# Design review of a minibinder against ClpS

The target was the ATP-dependent Clp protease adapter protein ClpS from Verrucomicrobiota: MAVAQLTSPEVVKEESVEDKVKEAFDQLWGVIVWNDPINLMSYVVYVFQRVLKMSKQDATRHMLEVHNKGKSMVAKETKEKAELLVHQLQGFGLQATMEKT

The starting design was a minibinder of 85 residues: DEYLERRLAMDEDDFNDMYDYVFDNLKSARREDAERIMREWIRDFLRRKGLPQFTDDELMRLIRRLLPPGVFEPGDDDLRFLLNQ

The predicted pose of the binder on its target:
Amino acid sequence: MAVAQLTSPEVVKEESVEDKVKEAFDQLWGVIVWNDPINLMSYVVYVFQRVLKMSKQDATRHMLEVHNKGKSMVAKETKEKAELLVHQLQGFGLQATMEKT
Amino acid sequence: DEYLERRLAMDEDDFNDMYDYVFDNLKSARREDAERIMREWIRDFLRRKGLPQFTDDELMRLIRRLLPPGVFEPGDDDLRFLLNQ
């Protein structure tokens, strides 16, 4: 009779099943900031850094995209997080919306 | 008035420092509080740089430019997160 060998307590990585369930129900939403000529470029860069936690370099790149192309997708998040970000960006006076990706 | 912005001579680090000072020192989510704090910062900045002070009217025109009209609109409770950061 083979003796079953027990190893150290198994560290269960919860990645497989829980991650797949989350992926199956998540829709990623893009957070869009639209050009608004009222806002100073320096203010927009600041808000991107503070709200979206971007580096100054990334914030500047997105601000220039807003200025030059009329809009920029500045984040992709779950619906609830994207709603929060849109609200925060609007509270700082930016024109922000969200859309399914 | 773009003349006033040119006299301020702020680089991007200075703008970030100004906005951090304003939003970190808010005592309420009221525009007049933000404007008061920004006025204090700009006066101190000009003094530190050895630049002439603005008149009160000039400073208010500049602050309206620097702090967009959409900040603290009525019913904008989302900015409460700023006061708790």

The site centred on two helical stretches of ClpS. One presented the aromatic Tyr43 and Tyr46 and the positively charged Arg50, with Lys56 beyond them and a loop bearing Ile38, Asn39 and Leu40 before them. The other presented His87, Gln88, Gly91 and Phe92. The binder faced the site with helices 2, 4 and 5 and the loop joining the last two.

Every structure and outcome here reflects a computed view of the interface, with nothing measured at the bench. Each candidate was made from, and compared with, the baseline, meaning the best design up to that point.

## Helix 5 and the loop leading into it

Our model estimated that Asp76 to Asn greatly diminished binding. Asp76, in the binder's loop, had no stable contact with the target, and the mutant could not be placed reliably on ClpS. The contacts therefore did not explain why removing this charge was so costly.

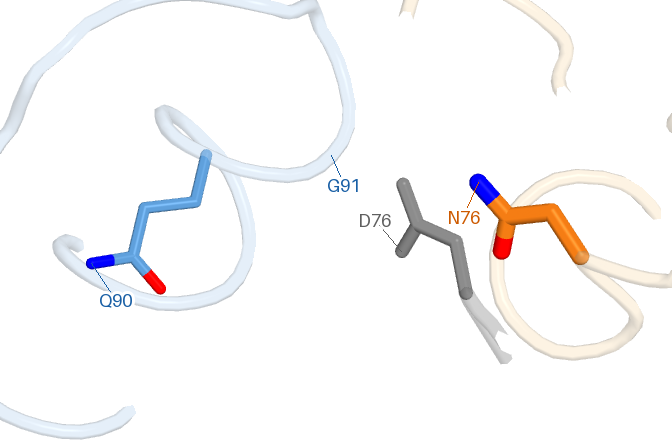
Asp76 to Asn, overlaid on the earlier pose, with the old side chain in gray, the new one in orange and target Gln90 and Gly91 in blue. Here and below, any dashes link polar atoms that lie close in one sampled model; only those that persist from model to model count as bonds in the text.

Asp78 to Phe raised the binder's predicted affinity. The aspartate in helix 5 had only grazed target His87, whereas the ring lay against His87, Gln88 and Gly91, probably covering that surface better than a short, charged group could. The binder's loop also engaged: Phe72 formed a backbone-to-backbone hydrogen bond with target Gly91, and Pro74 met target Gln90. This candidate became the baseline.

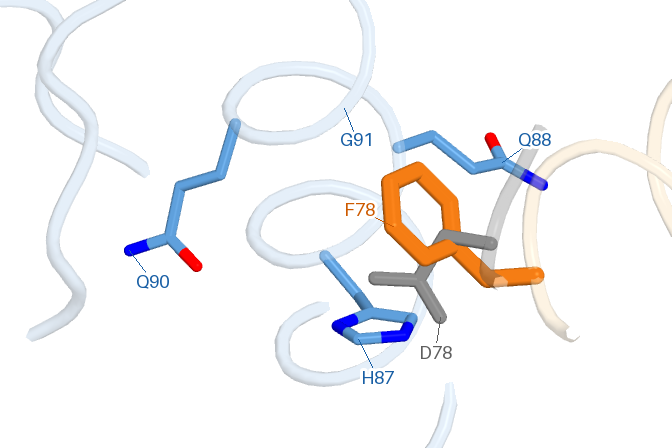
Asp78 to Phe, with target His87, Gln88, Gln90 and Gly91.

The Pro68 to Val candidate was predicted to be affinity-lowering. Valine touched target Asn39 and Tyr43 as proline had, but farther along the binder's loop the Phe72 hydrogen bond and the Pro74 contact disappeared. Proline's rigidity may have helped position the loop in this baseline, which was retained.

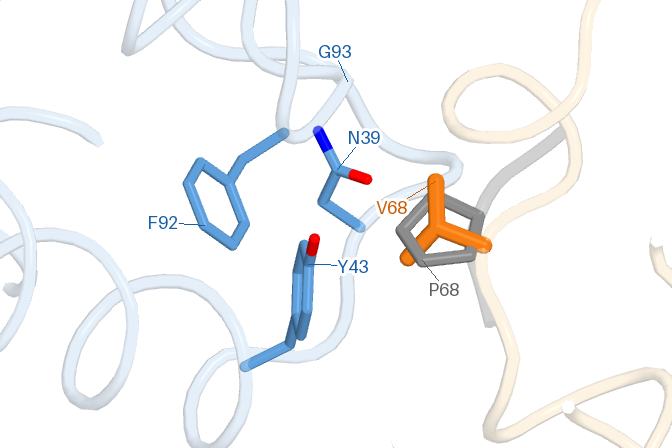
Pro68 to Val, with target Asn39, Tyr43, Phe92 and Gly93.

Phe78 to Ser together with Leu83 to Pro sharply diminished binding, by our model's estimate. The small serine gave up the ring's packing, and the Phe72 and Pro74 contacts went too, while binder Asn16 traded target Tyr46 for a hydrogen bond to Gln49. Position 83 had no lasting target contact either way, but proline could have distorted helix 5, so neither mutation could be blamed alone.

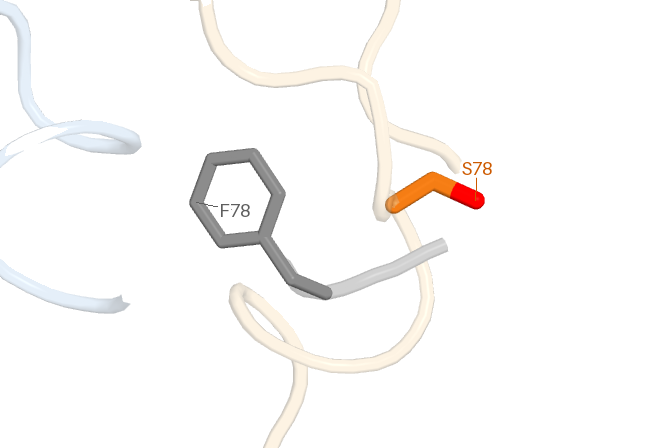
Phe78 to Ser, with the old binder overlaid on the new pose.

## Helix 2 and the surrounding packing

Asp24 to Asn left predicted affinity about where it was. A salt bridge from helix 2 to target Arg50 became a hydrogen bond, suggesting that a neutral polar partner was enough here. Elsewhere, binder Phe81 picked up target Val51 and binder Asn16 left target Tyr46. The baseline kept its aspartate.

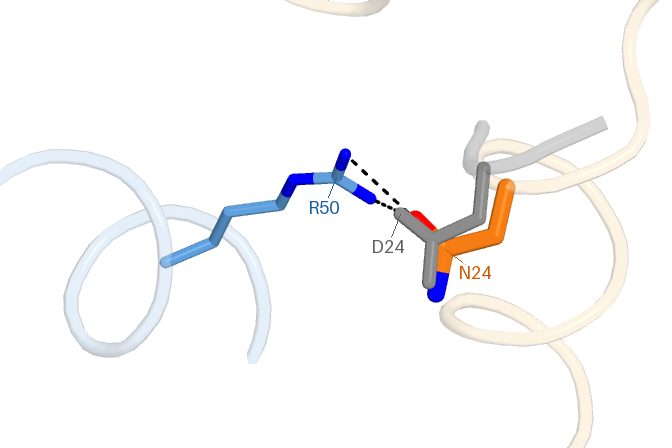
Asp24 to Asn, with target Arg50.

The Asp20 to Asn candidate was modelled as affinity-lowering. One turn away from position 24, the amide still packed against target Tyr46 and hydrogen-bonded to it. However, the salt bridge to target Arg50 was lost, along with a backbone hydrogen bond to Tyr46 and binder Asn16's contact with that ring. Charge seemed to matter more at this position.

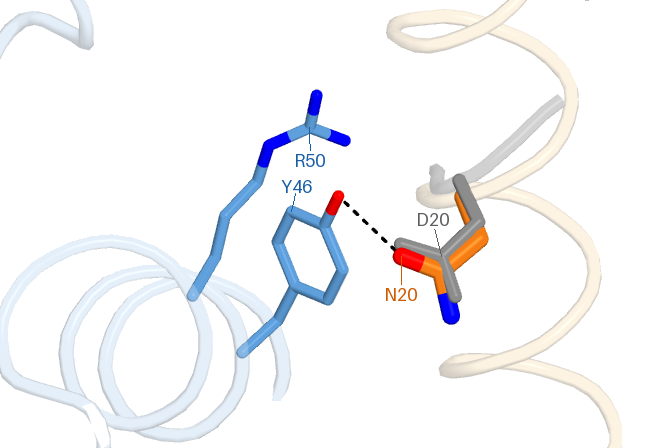
Asp20 to Asn, with target Tyr46 and Arg50.

Our model estimated that Tyr19 to Leu combined with Phe78 to Thr weakened binding considerably. Leucine in helix 2 still reached target Tyr43 and Tyr46, but threonine held none of the packing at position 78, and the binder's Phe72 and Pro74 contacts vanished. That pointed toward position 78, although losing the aromatic ring at 19 may also have contributed.

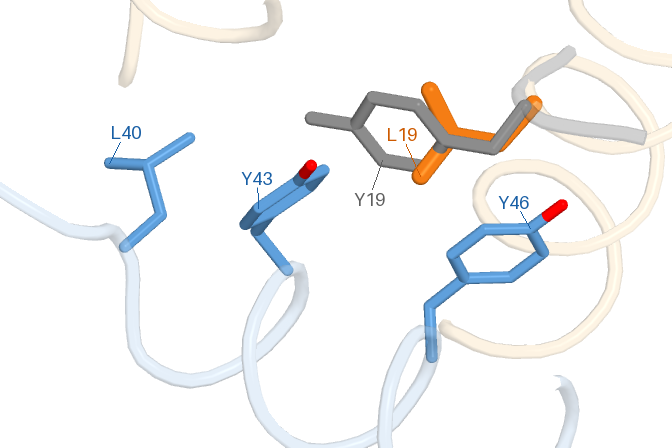
Tyr19 to Leu, with target Leu40, Tyr43 and Tyr46.

Asp20 to Leu lowered the binder's expected affinity. Leucine stayed against target Tyr46 but could make neither the hydrogen bonds to it nor the salt bridge to Arg50, and binder Asn16 again lost its packing. As with asparagine, filling the space apparently did not replace the carboxylate.

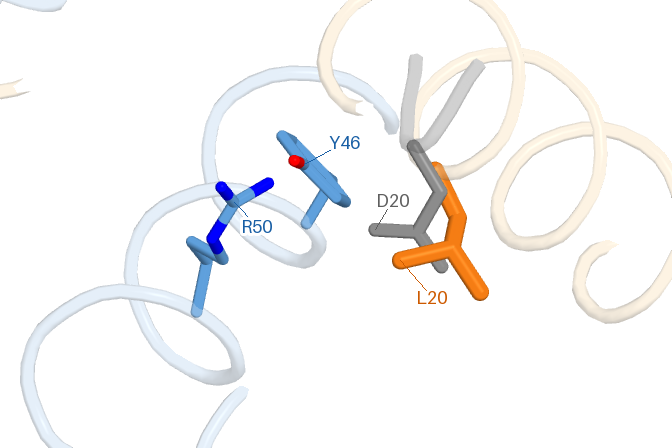
Asp20 to Leu, with target Tyr46 and Arg50.

The candidate carrying Tyr19 to Arg and Leu82 to Phe was computed to be strongly affinity-lowering. Binder Tyr19 had rested on target Tyr43 and Tyr46, and Leu82 in helix 5 on target Phe92. No dependable pose emerged afterward. A positive charge near target Arg50 and extra bulk at 82 were both plausible causes.

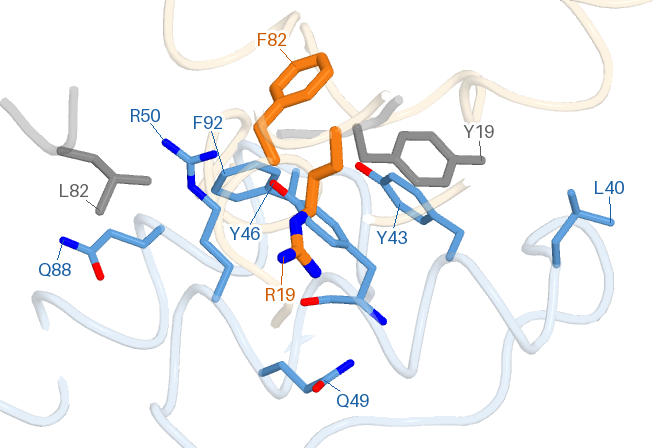
Tyr19 to Arg and Leu82 to Phe, overlaid on the earlier pose, with target residues including Tyr43, Tyr46, Arg50 and Phe92.

By our model's estimate, Leu66 to Val diminished binding. The leucine in helix 4 had only brushed target Leu40 and Tyr43, while valine packed against Leu40, so the contacts gave no clear explanation. Valine's poorer fit to a helical backbone was one possibility.

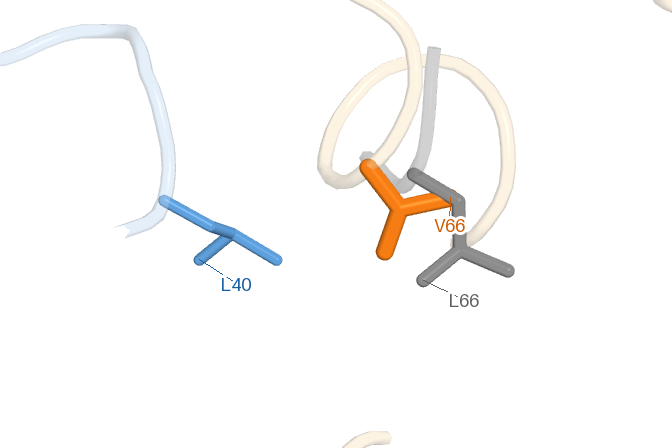
Leu66 to Val, with target Leu40.

Phe23 to Leu with Asp24 to Glu cut predicted affinity steeply. Binder Phe23 had spanned both target helices, touching Tyr43, Tyr46 and Phe92, while Asp24 paired with target Arg50. The mutant's placement was too uncertain to read. Leucine may have filled the aromatic cluster poorly, but the longer acid was not tested separately.

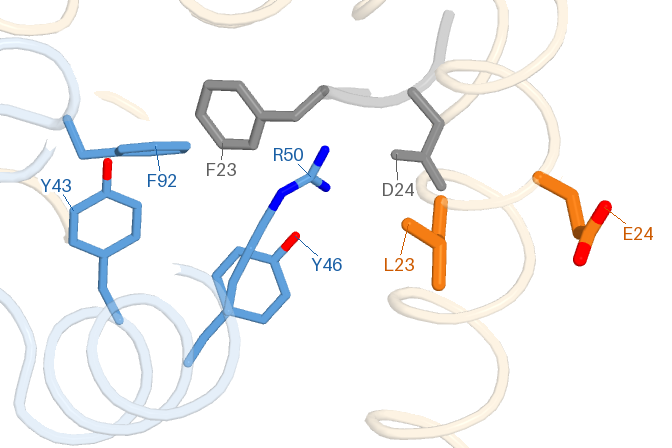
Phe23 to Leu and Asp24 to Glu, overlaid on the earlier pose, with target Tyr43, Tyr46, Arg50 and Phe92.

## The surface from target Tyr46 to Gly91

The candidate pairing Asn16 to Met with Phe78 to Ile was predicted to be affinity-enhancing. In helix 2, methionine extended the contact with target Tyr46 to Ser42 and Val45. Isoleucine kept target Gly91 and exchanged His87 and Gln88 for the more hydrophobic Phe92. Binder Glu12 gained a hydrogen bond to target Ser42, and binder Phe81 reached target Arg50 and Val51, although the Pro74 contact lapsed. Either mutation might have improved nonpolar packing, and both entered the baseline.

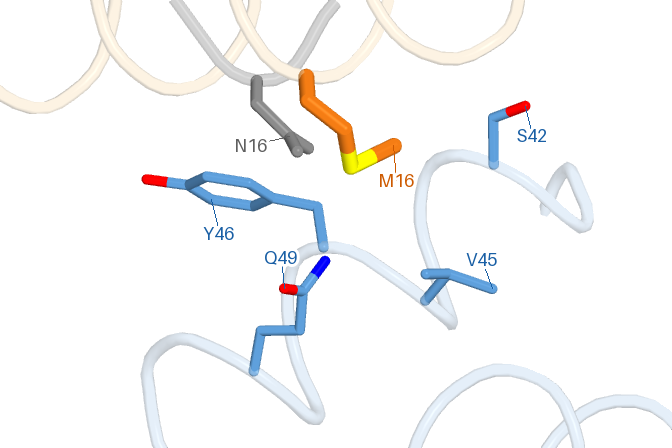
Asn16 to Met, with target Ser42, Val45, Tyr46 and Gln49.

Our model estimated that Phe23 to Asp with Asp77 to Gln severely diminished binding. Asp77 in helix 5 had packed against and hydrogen-bonded to target His87, and Phe23 had occupied the target's aromatic cluster. The mutant had no trustworthy pose. Burying a carboxylate among those rings was a likely penalty, though the second mutation clouded the attribution.

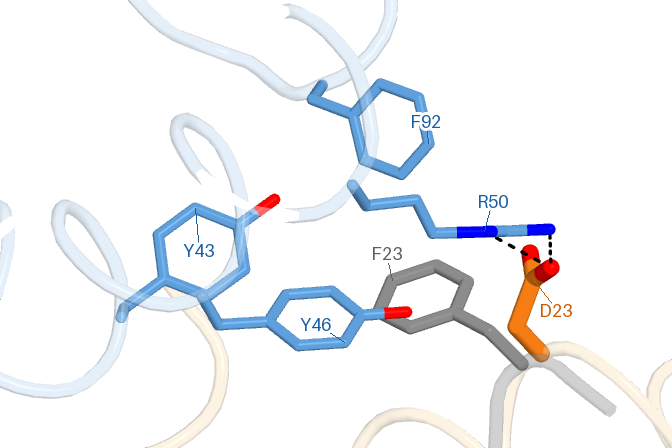
Phe23 to Asp, with target Tyr43, Tyr46, Arg50 and Phe92.

Asp76 to Asn, applied to this baseline, raised predicted affinity. Where aspartate had no consistent contact, asparagine settled against target Gly91 and hydrogen-bonded to its backbone. Binder Ile78 added target Gln88, binder Met16 moved from target Ser42 and Val45 to Gln49, and the Glu12 hydrogen bond was lost. An amide can donate a hydrogen bond where a carboxylate cannot, but given its opposite effect in the starting design, the benefit probably depended on the intervening mutations. Asn76 was carried forward.

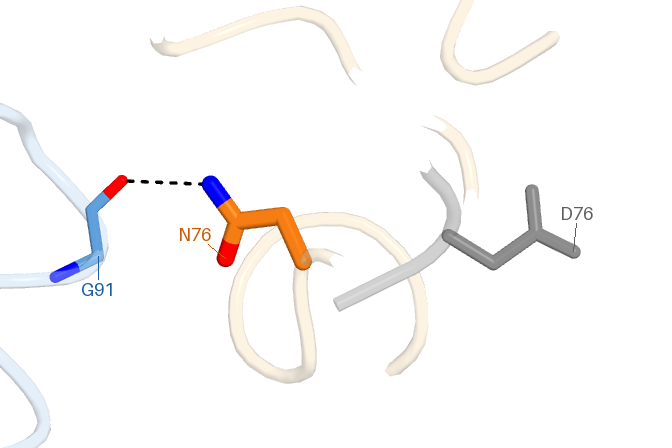
Asp76 to Asn beside target Gly91, with the old binder overlaid on the new pose.

The Ile78 to Phe candidate was modelled as affinity-lowering. Both side chains touched target Gln88, Gly91 and Phe92, so a change of partners did not account for it. The compact isoleucine may simply have fitted better in a binder carrying Met16 and Asn76, and it stayed.

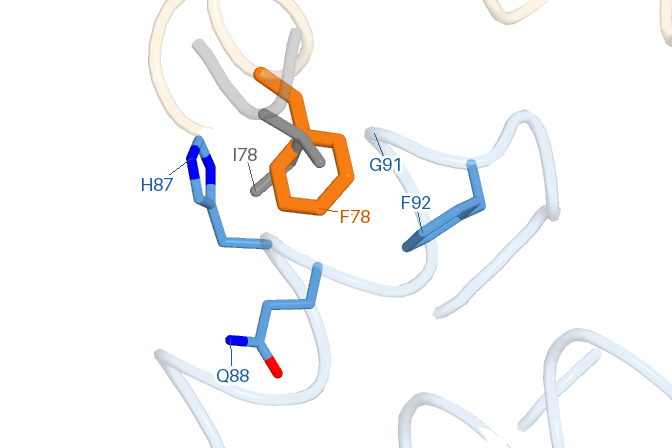
Ile78 to Phe, with target His87, Gln88, Gly91 and Phe92.

## The edges at target Tyr43 and Arg50

Pro68 to Phe greatly diminished binding in our model's estimate. The ring kept target Tyr43 and added Ile38 and Gly93, while binder Asp77 gained a hydrogen bond to target His87 and binder Leu82 met target Phe92. Against that, binder Pro69 and Glu12 lost their packing on target Ile38 and Lys56, respectively. The bulky residue may have displaced the loop, outweighing the added contacts.

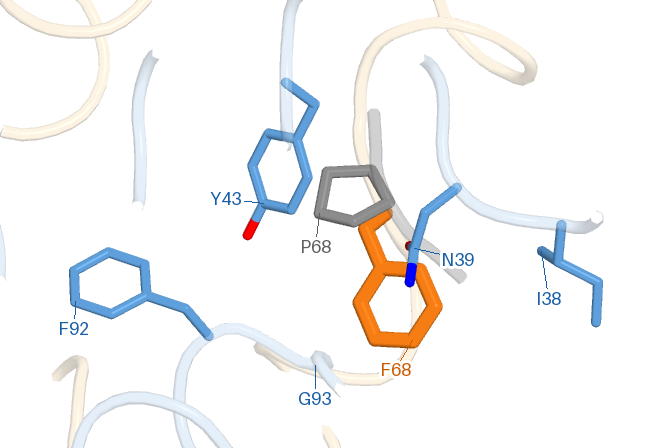
Pro68 to Phe, with target Ile38, Asn39, Tyr43, Phe92 and Gly93.

Asp24 to Thr lowered the binder's computed affinity. Unlike asparagine earlier, threonine kept no hold on target Arg50. Binder Asp20 also lost its hydrogen bond and packing with target Tyr46, binder Met16 shifted from target Gln49 to Val45, and binder Asp77 gained a hydrogen bond to target His87. The branched side chain perhaps both missed Arg50 and unsettled helix 2.

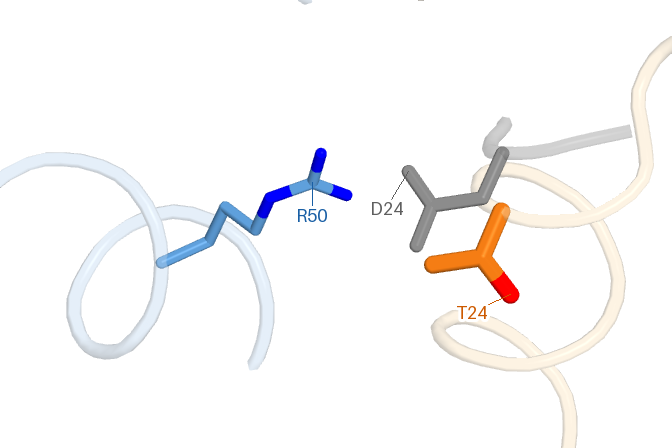
Asp24 to Thr, with target Arg50.

The Pro68 to Val candidate, built on this baseline, was predicted to be roughly affinity-preserving. Valine rested on target Tyr43 just as proline did, and this time no other contact was lost. The loop may have depended less on proline with Asn76 anchored nearby. The baseline kept Pro68.

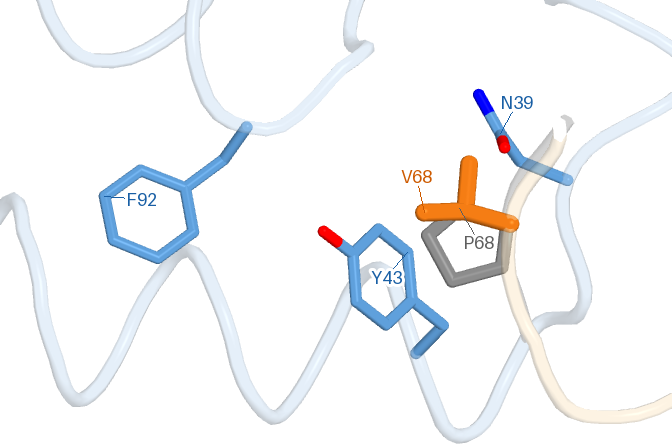
Pro68 to Val, with target Asn39, Tyr43 and Phe92.

## The interface as a whole

The best design combined Asn16 to Met, Asp76 to Asn and Asp78 to Ile. Its interface was modelled with confidence, and its predicted binding was far better than that of the starting design.

Its sequence was: DEYLERRLAMDEDDFMDMYDYVFDNLKSARREDAERIMREWIRDFLRRKGLPQFTDDELMRLIRRLLPPGVFEPGNDILRFLLNQ

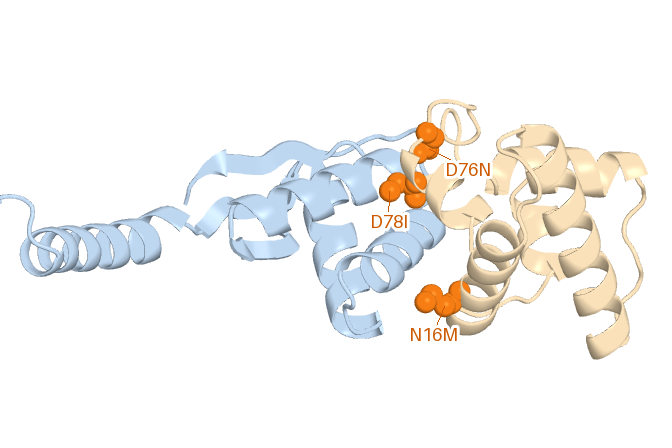
The final complex, with ClpS in pale blue, the binder in pale orange and the side chains that differ from the start as orange spheres.

On helix 2, the predictions favored keeping aromatic Tyr19 and Phe23 against target Tyr43 and Tyr46, with Phe23 also reaching Phe92, although both were only replaced in double mutants. They favored aspartate at 20 to engage target Tyr46 and Arg50, and aspartate or asparagine at 24 to hold Arg50. Methionine at 16 accompanied a gain but was never isolated.

Around target Gly91 and Phe92, the predictions favored a hydrophobic residue at binder position 78, with isoleucine preferred to phenylalanine in the final setting. Asparagine at 76 helped with Met16 and Ile78 present, but was very costly in the starting design. The predictions argued against small polar or acidic residues at 78, loss of the charge at 20, threonine at 24, valine at 66 and a bulky ring at 68, where proline was the most dependable choice.